How does a binder grip a surface that mixes greasy and polar chemistry? This site combines strands bearing aromatic, aliphatic and lysine side chains with a loop of aspartate, serine, leucine and glycine. A partner has to cover the nonpolar parts without leaving polar groups stranded.

The target is a T9SS type A sorting domain-containing protein from Ignavibacteria, possibly just one domain of it, and the binder is a nanobody. Every structure here, and every verdict on binding, comes from computation rather than measurement.

Target: MNQPYSGSSYCSDHLGVLTYLKDGVLDVDAESSVYPDEFKLFQNYPNPFNPETMIEYTVPSIVSNITAFVQLKVYDSLGNEIATLVNEDKSAGNYEVRFDGTSLPSGIYFYKLIAGNYSETKKMMLIK

Starting nanobody: DVQLVESGGGLVHPGGSLRLSCAASGRTDSIGVMGWFRQAPGKDREFVAAIRLSDDSTYYADSVQGRFTISRDNDKNSVYLQMNSLKPEDTAVYYCAAEREDEITVWPEFYDYWGRGTQVTVSS

This is the structural model for those sequences.
């Protein structure tokens, strides 16, 4: 059975955001403040790393869409693509993804988050 | 802090040559890499070439490899871009850039210092 969905996301100042994701769950009381207000790419941790690190990013509630298409890719300093860590639709929330540098030489690497018009690049240092 | 001043831009026909100069002043002992970026109207700023000051190693974008040569003059804290075999697609504002770190990167957001740019126009 298809359920039509026409709700829109909204945000209260102190209570956080009730989202269209929660229309399918009729009563969501409390933790709407867990939904981010913006796309954001965080500095990896640990940094420097050996051989693994965690990369955190956020996906905000988007009034016109339930999800956003997110790409997170890793490059070397010269712009060669090393890995694709995320390449899929994501709902609003906080996300963490693991990057494994076991097969790579020590050096500086760059990771870039792209979602719609949002784009941000950060650097990380692999020290073996 | 650090000031970068470009010169040498201009109008040239296809197949011609130009030499860009970038003079660095101020706290130039803090600079690890100097290089060039360019921006055509309506496009993003793109990497052209860079030189690492510790060992003079260089790196070039694929689109300019074999046509452009980056070099420097230690005594004057100047970097040069010799541009040969110029094509209409080389038309852009060329920016000198510098970073404190001692590793060449193609990523403009990691360069610490920027010049105001010099226009290069390649037109028949």

Numbering runs sequentially along each chain, with no antibody scheme. Nanobody position 59 lies in CDR2, and the other positions discussed lie in CDR3. Each variant is built on the running best and compared with it.

## Positions 103 and 106

Q: Do E103L and V106N together weaken or strengthen predicted binding?

A: They weaken it greatly. Nanobody Glu103 hydrogen-bonds to target Ser77 and rests against Ile108, while Val106 pairs backbones with Ser77 and touches Leu78. The variant has no reliable pose. Polar asparagine may suit that leucine poorly, but this pair cannot separate the two changes.

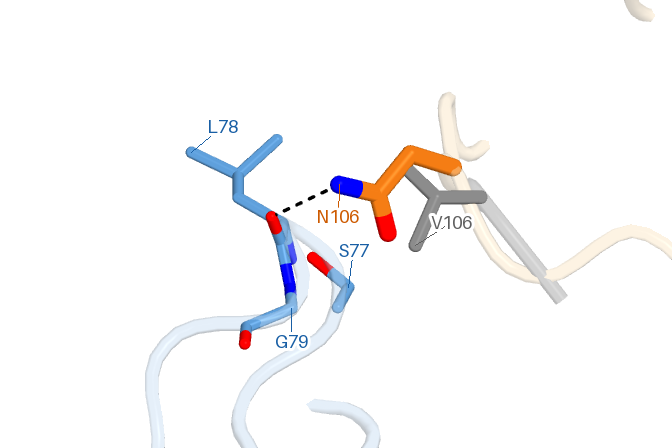
V106N near target Ser77, Leu78 and Gly79, with the old side chain gray, the new one orange and target residues blue. Only one of the repeated predictions is pictured each time, with dashes for its possible hydrogen bonds; the text counts only contacts that most of the models share.

## Position 109

Q: Good or bad for predicted binding: E109T?

A: Bad. Glu109 hydrogen-bonds to target Thr121. Threonine is shorter and branched, and with no dependable pose for the variant, the cause stays uncertain.

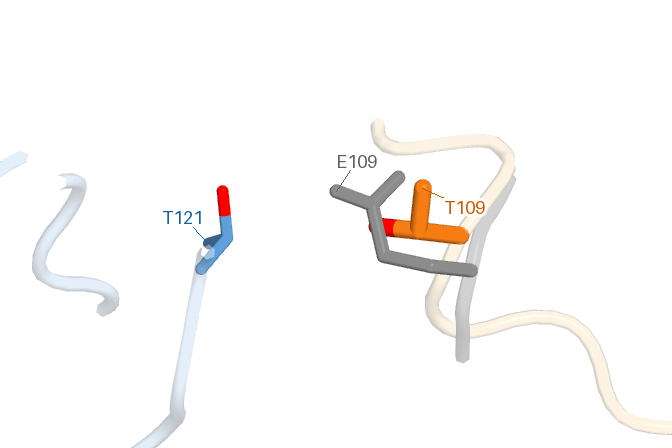
E109T beside target Thr121.

## Positions 109 and 110

Q: Are E109A and F110Q expected to make the nanobody stick better?

A: No, predicted binding stays roughly level, and neither is kept. Ala109 gives up the bond to target Thr121, so that bond appears dispensable here. Nanobody Phe110 lies across the target's own Phe110, Thr121, Lys122 and Lys123. Glutamine still meets the target's ring and hydrogen-bonds to Lys123, perhaps offsetting the losses.

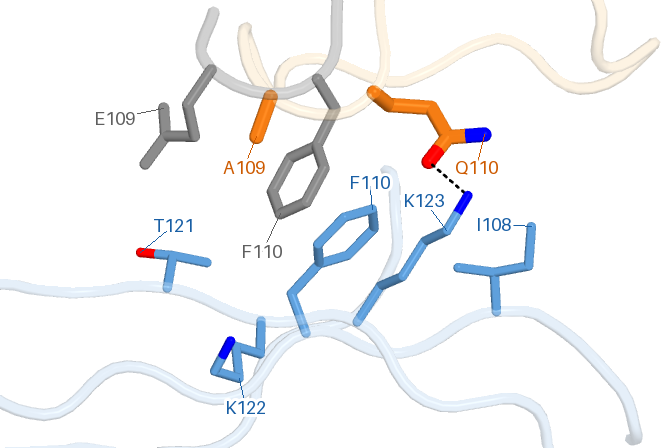
F110Q and E109A with target Ile108, Phe110, Thr121, Lys122 and Lys123.

## Positions 59 and 105

Q: What is the computed effect of Y59H with T105M?

A: Strongly favourable, making this the running best. His59 leans on target Leu78, as tyrosine does. Met105 trades threonine's hydrogen bond to the target's Ser77 backbone for contact with its Phe110. A flexible, sulfur-bearing chain plausibly suits that ring, though the two changes share the credit.

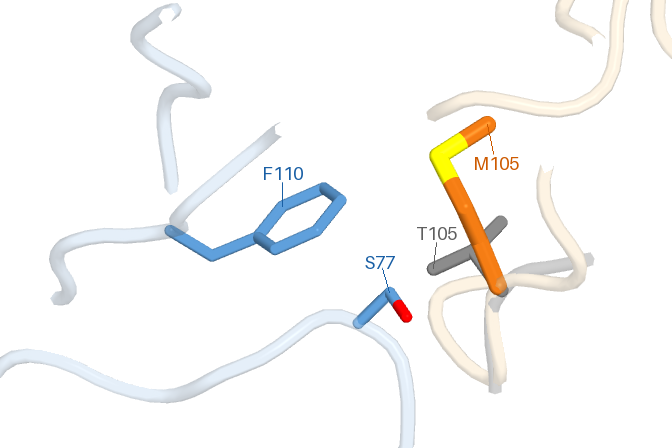
T105M near target Ser77 and Phe110.

## Positions 104 and 106

Q: Do I104V and V106L strengthen or weaken modelled binding?

A: They weaken it sharply. Ile104 and Val106 both touch target Leu78 and hydrogen-bond through their backbones to Ser77. The replacements are also greasy, yet no convincing pose emerges, suggesting that exact shape matters at one or both positions.

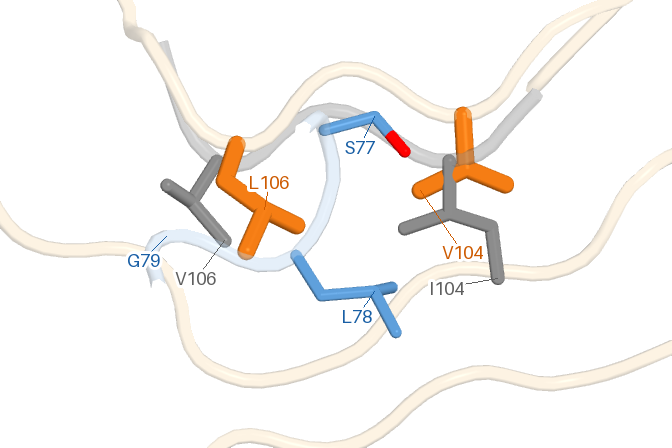
V106L and I104V with target Ser77, Leu78 and Gly79.

## Position 110

Q: Is F110M good or bad for predicted binding?

A: Very bad. Methionine keeps target Phe110 and Lys123 but loses Thr121 and Lys122. It seems to cover less than the ring, without the compensating hydrogen bond that glutamine makes.

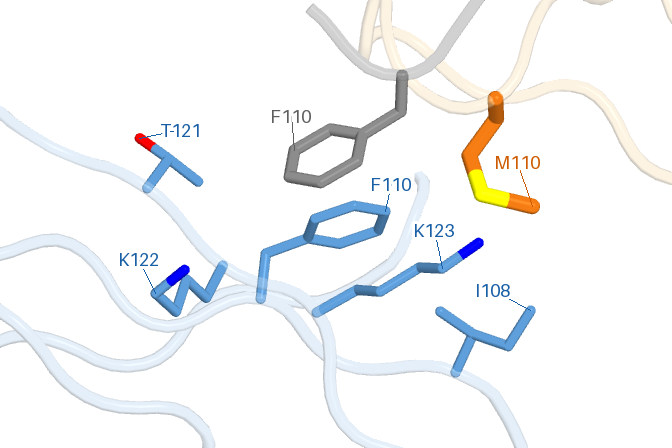
F110M with target Ile108, Phe110, Thr121, Lys122 and Lys123.

## Position 107

Q: Should W107I tighten the predicted grip?

A: No, it loosens it greatly. In the running best, Trp107 sits against target Tyr75, Gly79, Phe110 and Thr121 and hydrogen-bonds to the Ser77 backbone. Isoleucine yields no trustworthy pose, perhaps because a compact, branched chain cannot replace a flat face.

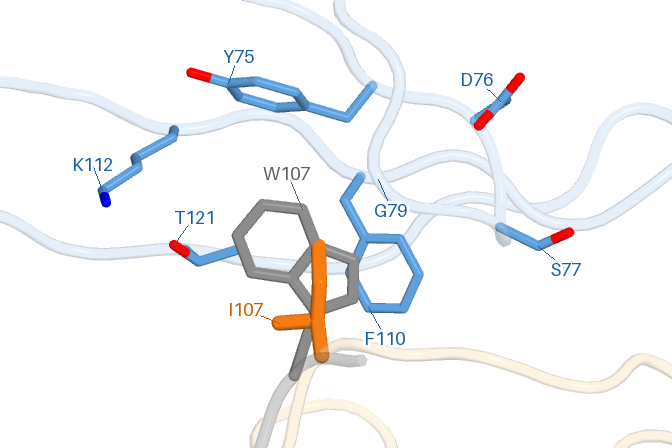
W107I with target Tyr75, Asp76, Ser77, Gly79, Phe110, Lys112 and Thr121.

## Position 59

Q: How does H59N affect computed binding?

A: Unfavourably. Asparagine still reaches target Leu78, though it may cover it less well than histidine's ring. Elsewhere, nanobody Glu109 loses its bond to target Thr121.

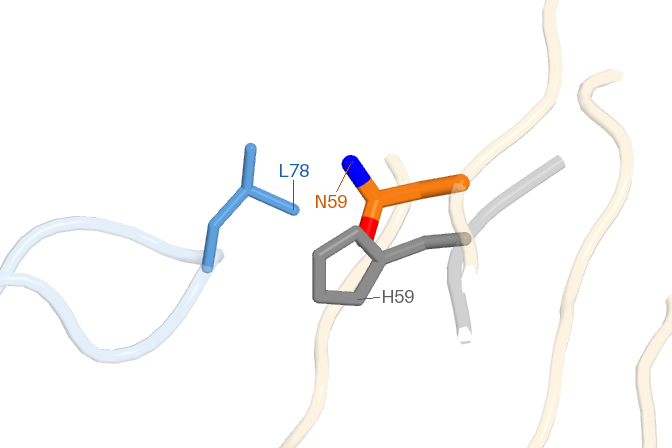
H59N beside target Leu78.

## Position 107 again

Q: Does W107F weaken or strengthen predicted binding?

A: It strengthens it and becomes the running best. Phenylalanine gives up tryptophan's hydrogen bond and its contact with target Thr121, nestling against Tyr75, Ser77, Gly79 and Phe110. A smaller aromatic ring apparently fits well enough to do without that bond.

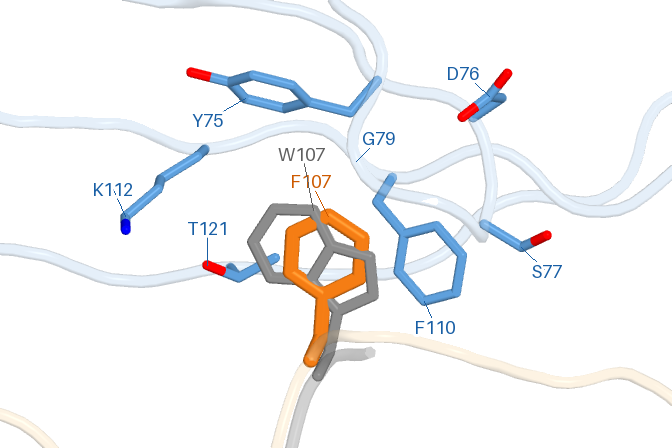
W107F with target Tyr75, Asp76, Ser77, Gly79, Phe110, Lys112 and Thr121.

## Positions 59 and 110

Q: Good or bad in the model: H59W with F110I?

A: Very bad. Trp59 retains target Leu78, but Ile110 loses Thr121 and Lys122, echoing methionine. Nanobody Met105 gains target Ile108, while Glu101 loses its salt bridge to Lys123, Ile104 leaves Leu78 and Phe107 leaves Ser77. Either change could be behind this wider shift.

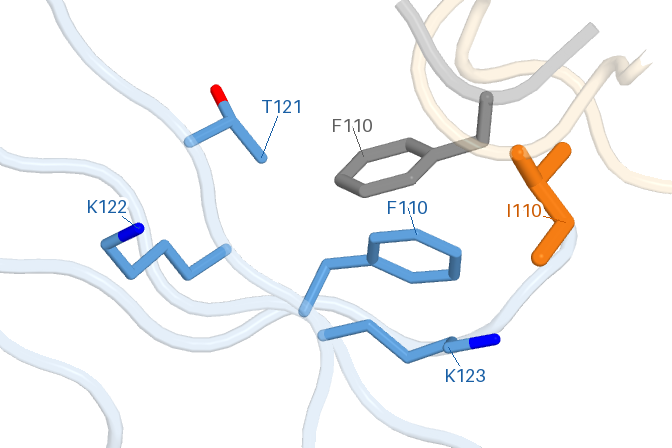
F110I with target Phe110, Thr121, Lys122 and Lys123.

## Position 101

Q: Is E101T predicted to improve binding?

A: No, it stays about the same, and Glu101 is retained. Threonine drops the salt bridge to target Lys123 and finds no lasting contact. The bridge may add little because water competes for both charges.

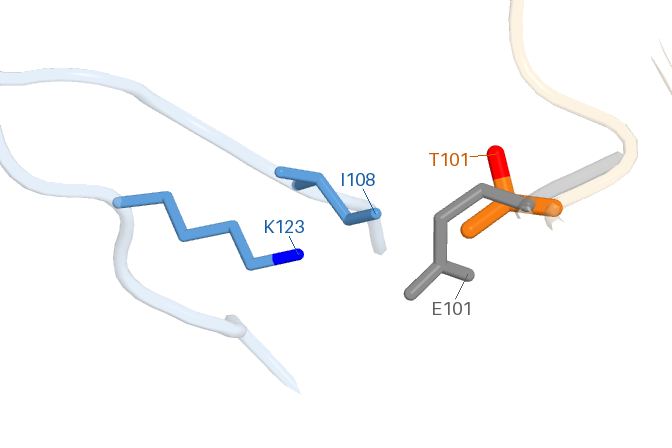
E101T near target Ile108 and Lys123.

## Another side chain at 107

Q: What does F107V do to modelled binding?

A: It suffers heavily. Phenylalanine spans target Tyr75, Ser77, Gly79 and Phe110, whereas valine, like isoleucine, gives no credible pose. This again suggests a need for an aromatic ring.

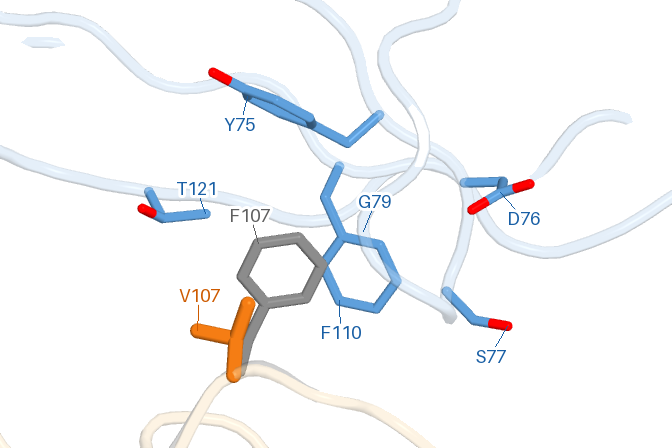
F107V laid onto the earlier design's pose, with target Tyr75, Asp76, Ser77, Gly79, Phe110 and Thr121.

## Positions 107 and 110

Q: Do F107Y and F110Y strengthen or weaken computed binding?

A: They weaken it greatly. Tyr107 loses target Tyr75 and Gly79, Tyr110 loses Thr121 and Lys122, and Glu109 no longer bonds to Thr121. Nanobody Glu103 and Met105 gain contacts with target Ile108, to no avail. One or both added hydroxyls may displace the rings.

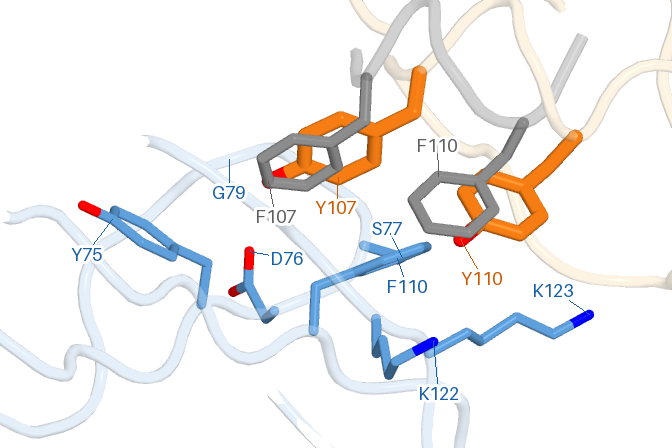
F107Y and F110Y with target Tyr75, Asp76, Ser77, Gly79, Phe110, Lys122 and Lys123.

## Position 105

Q: Good or bad for expected binding: M105S?

A: Very bad. Methionine presses on target Phe110, while serine only grazes it and Ser77. Nanobody Glu103 picks up target Ile108, but Ile104, Phe107 and Glu109 each lose a contact. Methionine's nonpolar reach probably helps seat the whole loop.

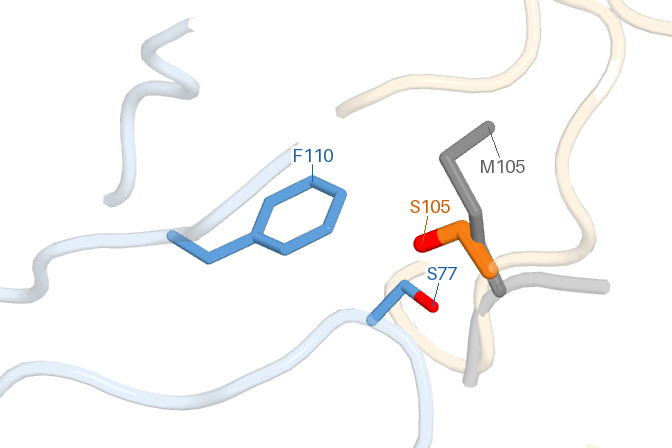
M105S near target Ser77 and Phe110.

## Position 103

Q: Does E103L alone make the nanobody stick better in the model?

A: Yes, and it is kept. Leucine exchanges glutamate's hydrogen bond to target Ser77 for nonpolar contact with Ser77 and Ile108, although nanobody Phe107 slips off target Gly79. Covering the isoleucine likely outweighs the lost bond. This casts suspicion on V106N in the first variant, though that had a different background.

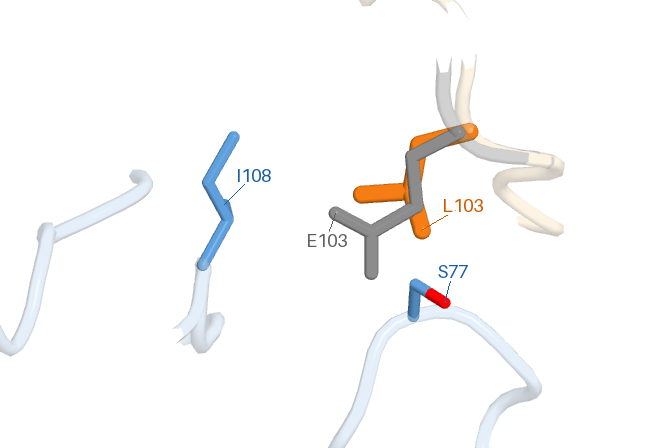
E103L with target Ser77 and Ile108.

## What this target wants

The overall best carries Y59H, E103L, T105M and W107F. Its modelled interface is confident, and it is predicted to bind far better than the start.

Final nanobody: DVQLVESGGGLVHPGGSLRLSCAASGRTDSIGVMGWFRQAPGKDREFVAAIRLSDDSTHYADSVQGRFTISRDNDKNSVYLQMNSLKPEDTAVYYCAAEREDLIMVFPEFYDYWGRGTQVTVSS

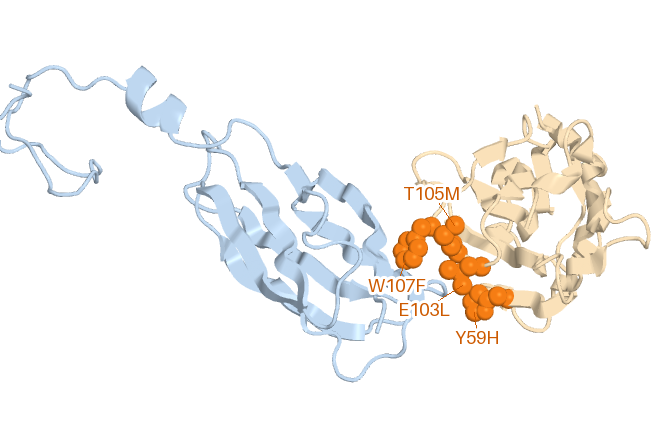
The final complex, with the target pale blue, the nanobody pale orange and side chains that differ from the start as orange spheres.

The predictions favor a largely nonpolar CDR3 gathered around target Phe110. That means phenylalanine at nanobody positions 107 and 110, methionine at 105, and leucine at 103 to reach target Ile108. They also favor keeping Ile104 and Val106, whose backbones bond to target Ser77 while they and His59 cover Leu78.

Charge looks more negotiable. Glu101 can give way to threonine, and Glu109 to alanine when paired with Gln110, although threonine at 109 fares worse.

The models argue against branched aliphatic residues at 107, methionine at 110, serine at 105 and asparagine at 59. Twin tyrosines, Trp59 with Ile110, and the changes at 106 also fare badly, but are tested only in pairs. Overall, the predictions favor well-fitted nonpolar contact, even at the cost of a side-chain hydrogen bond.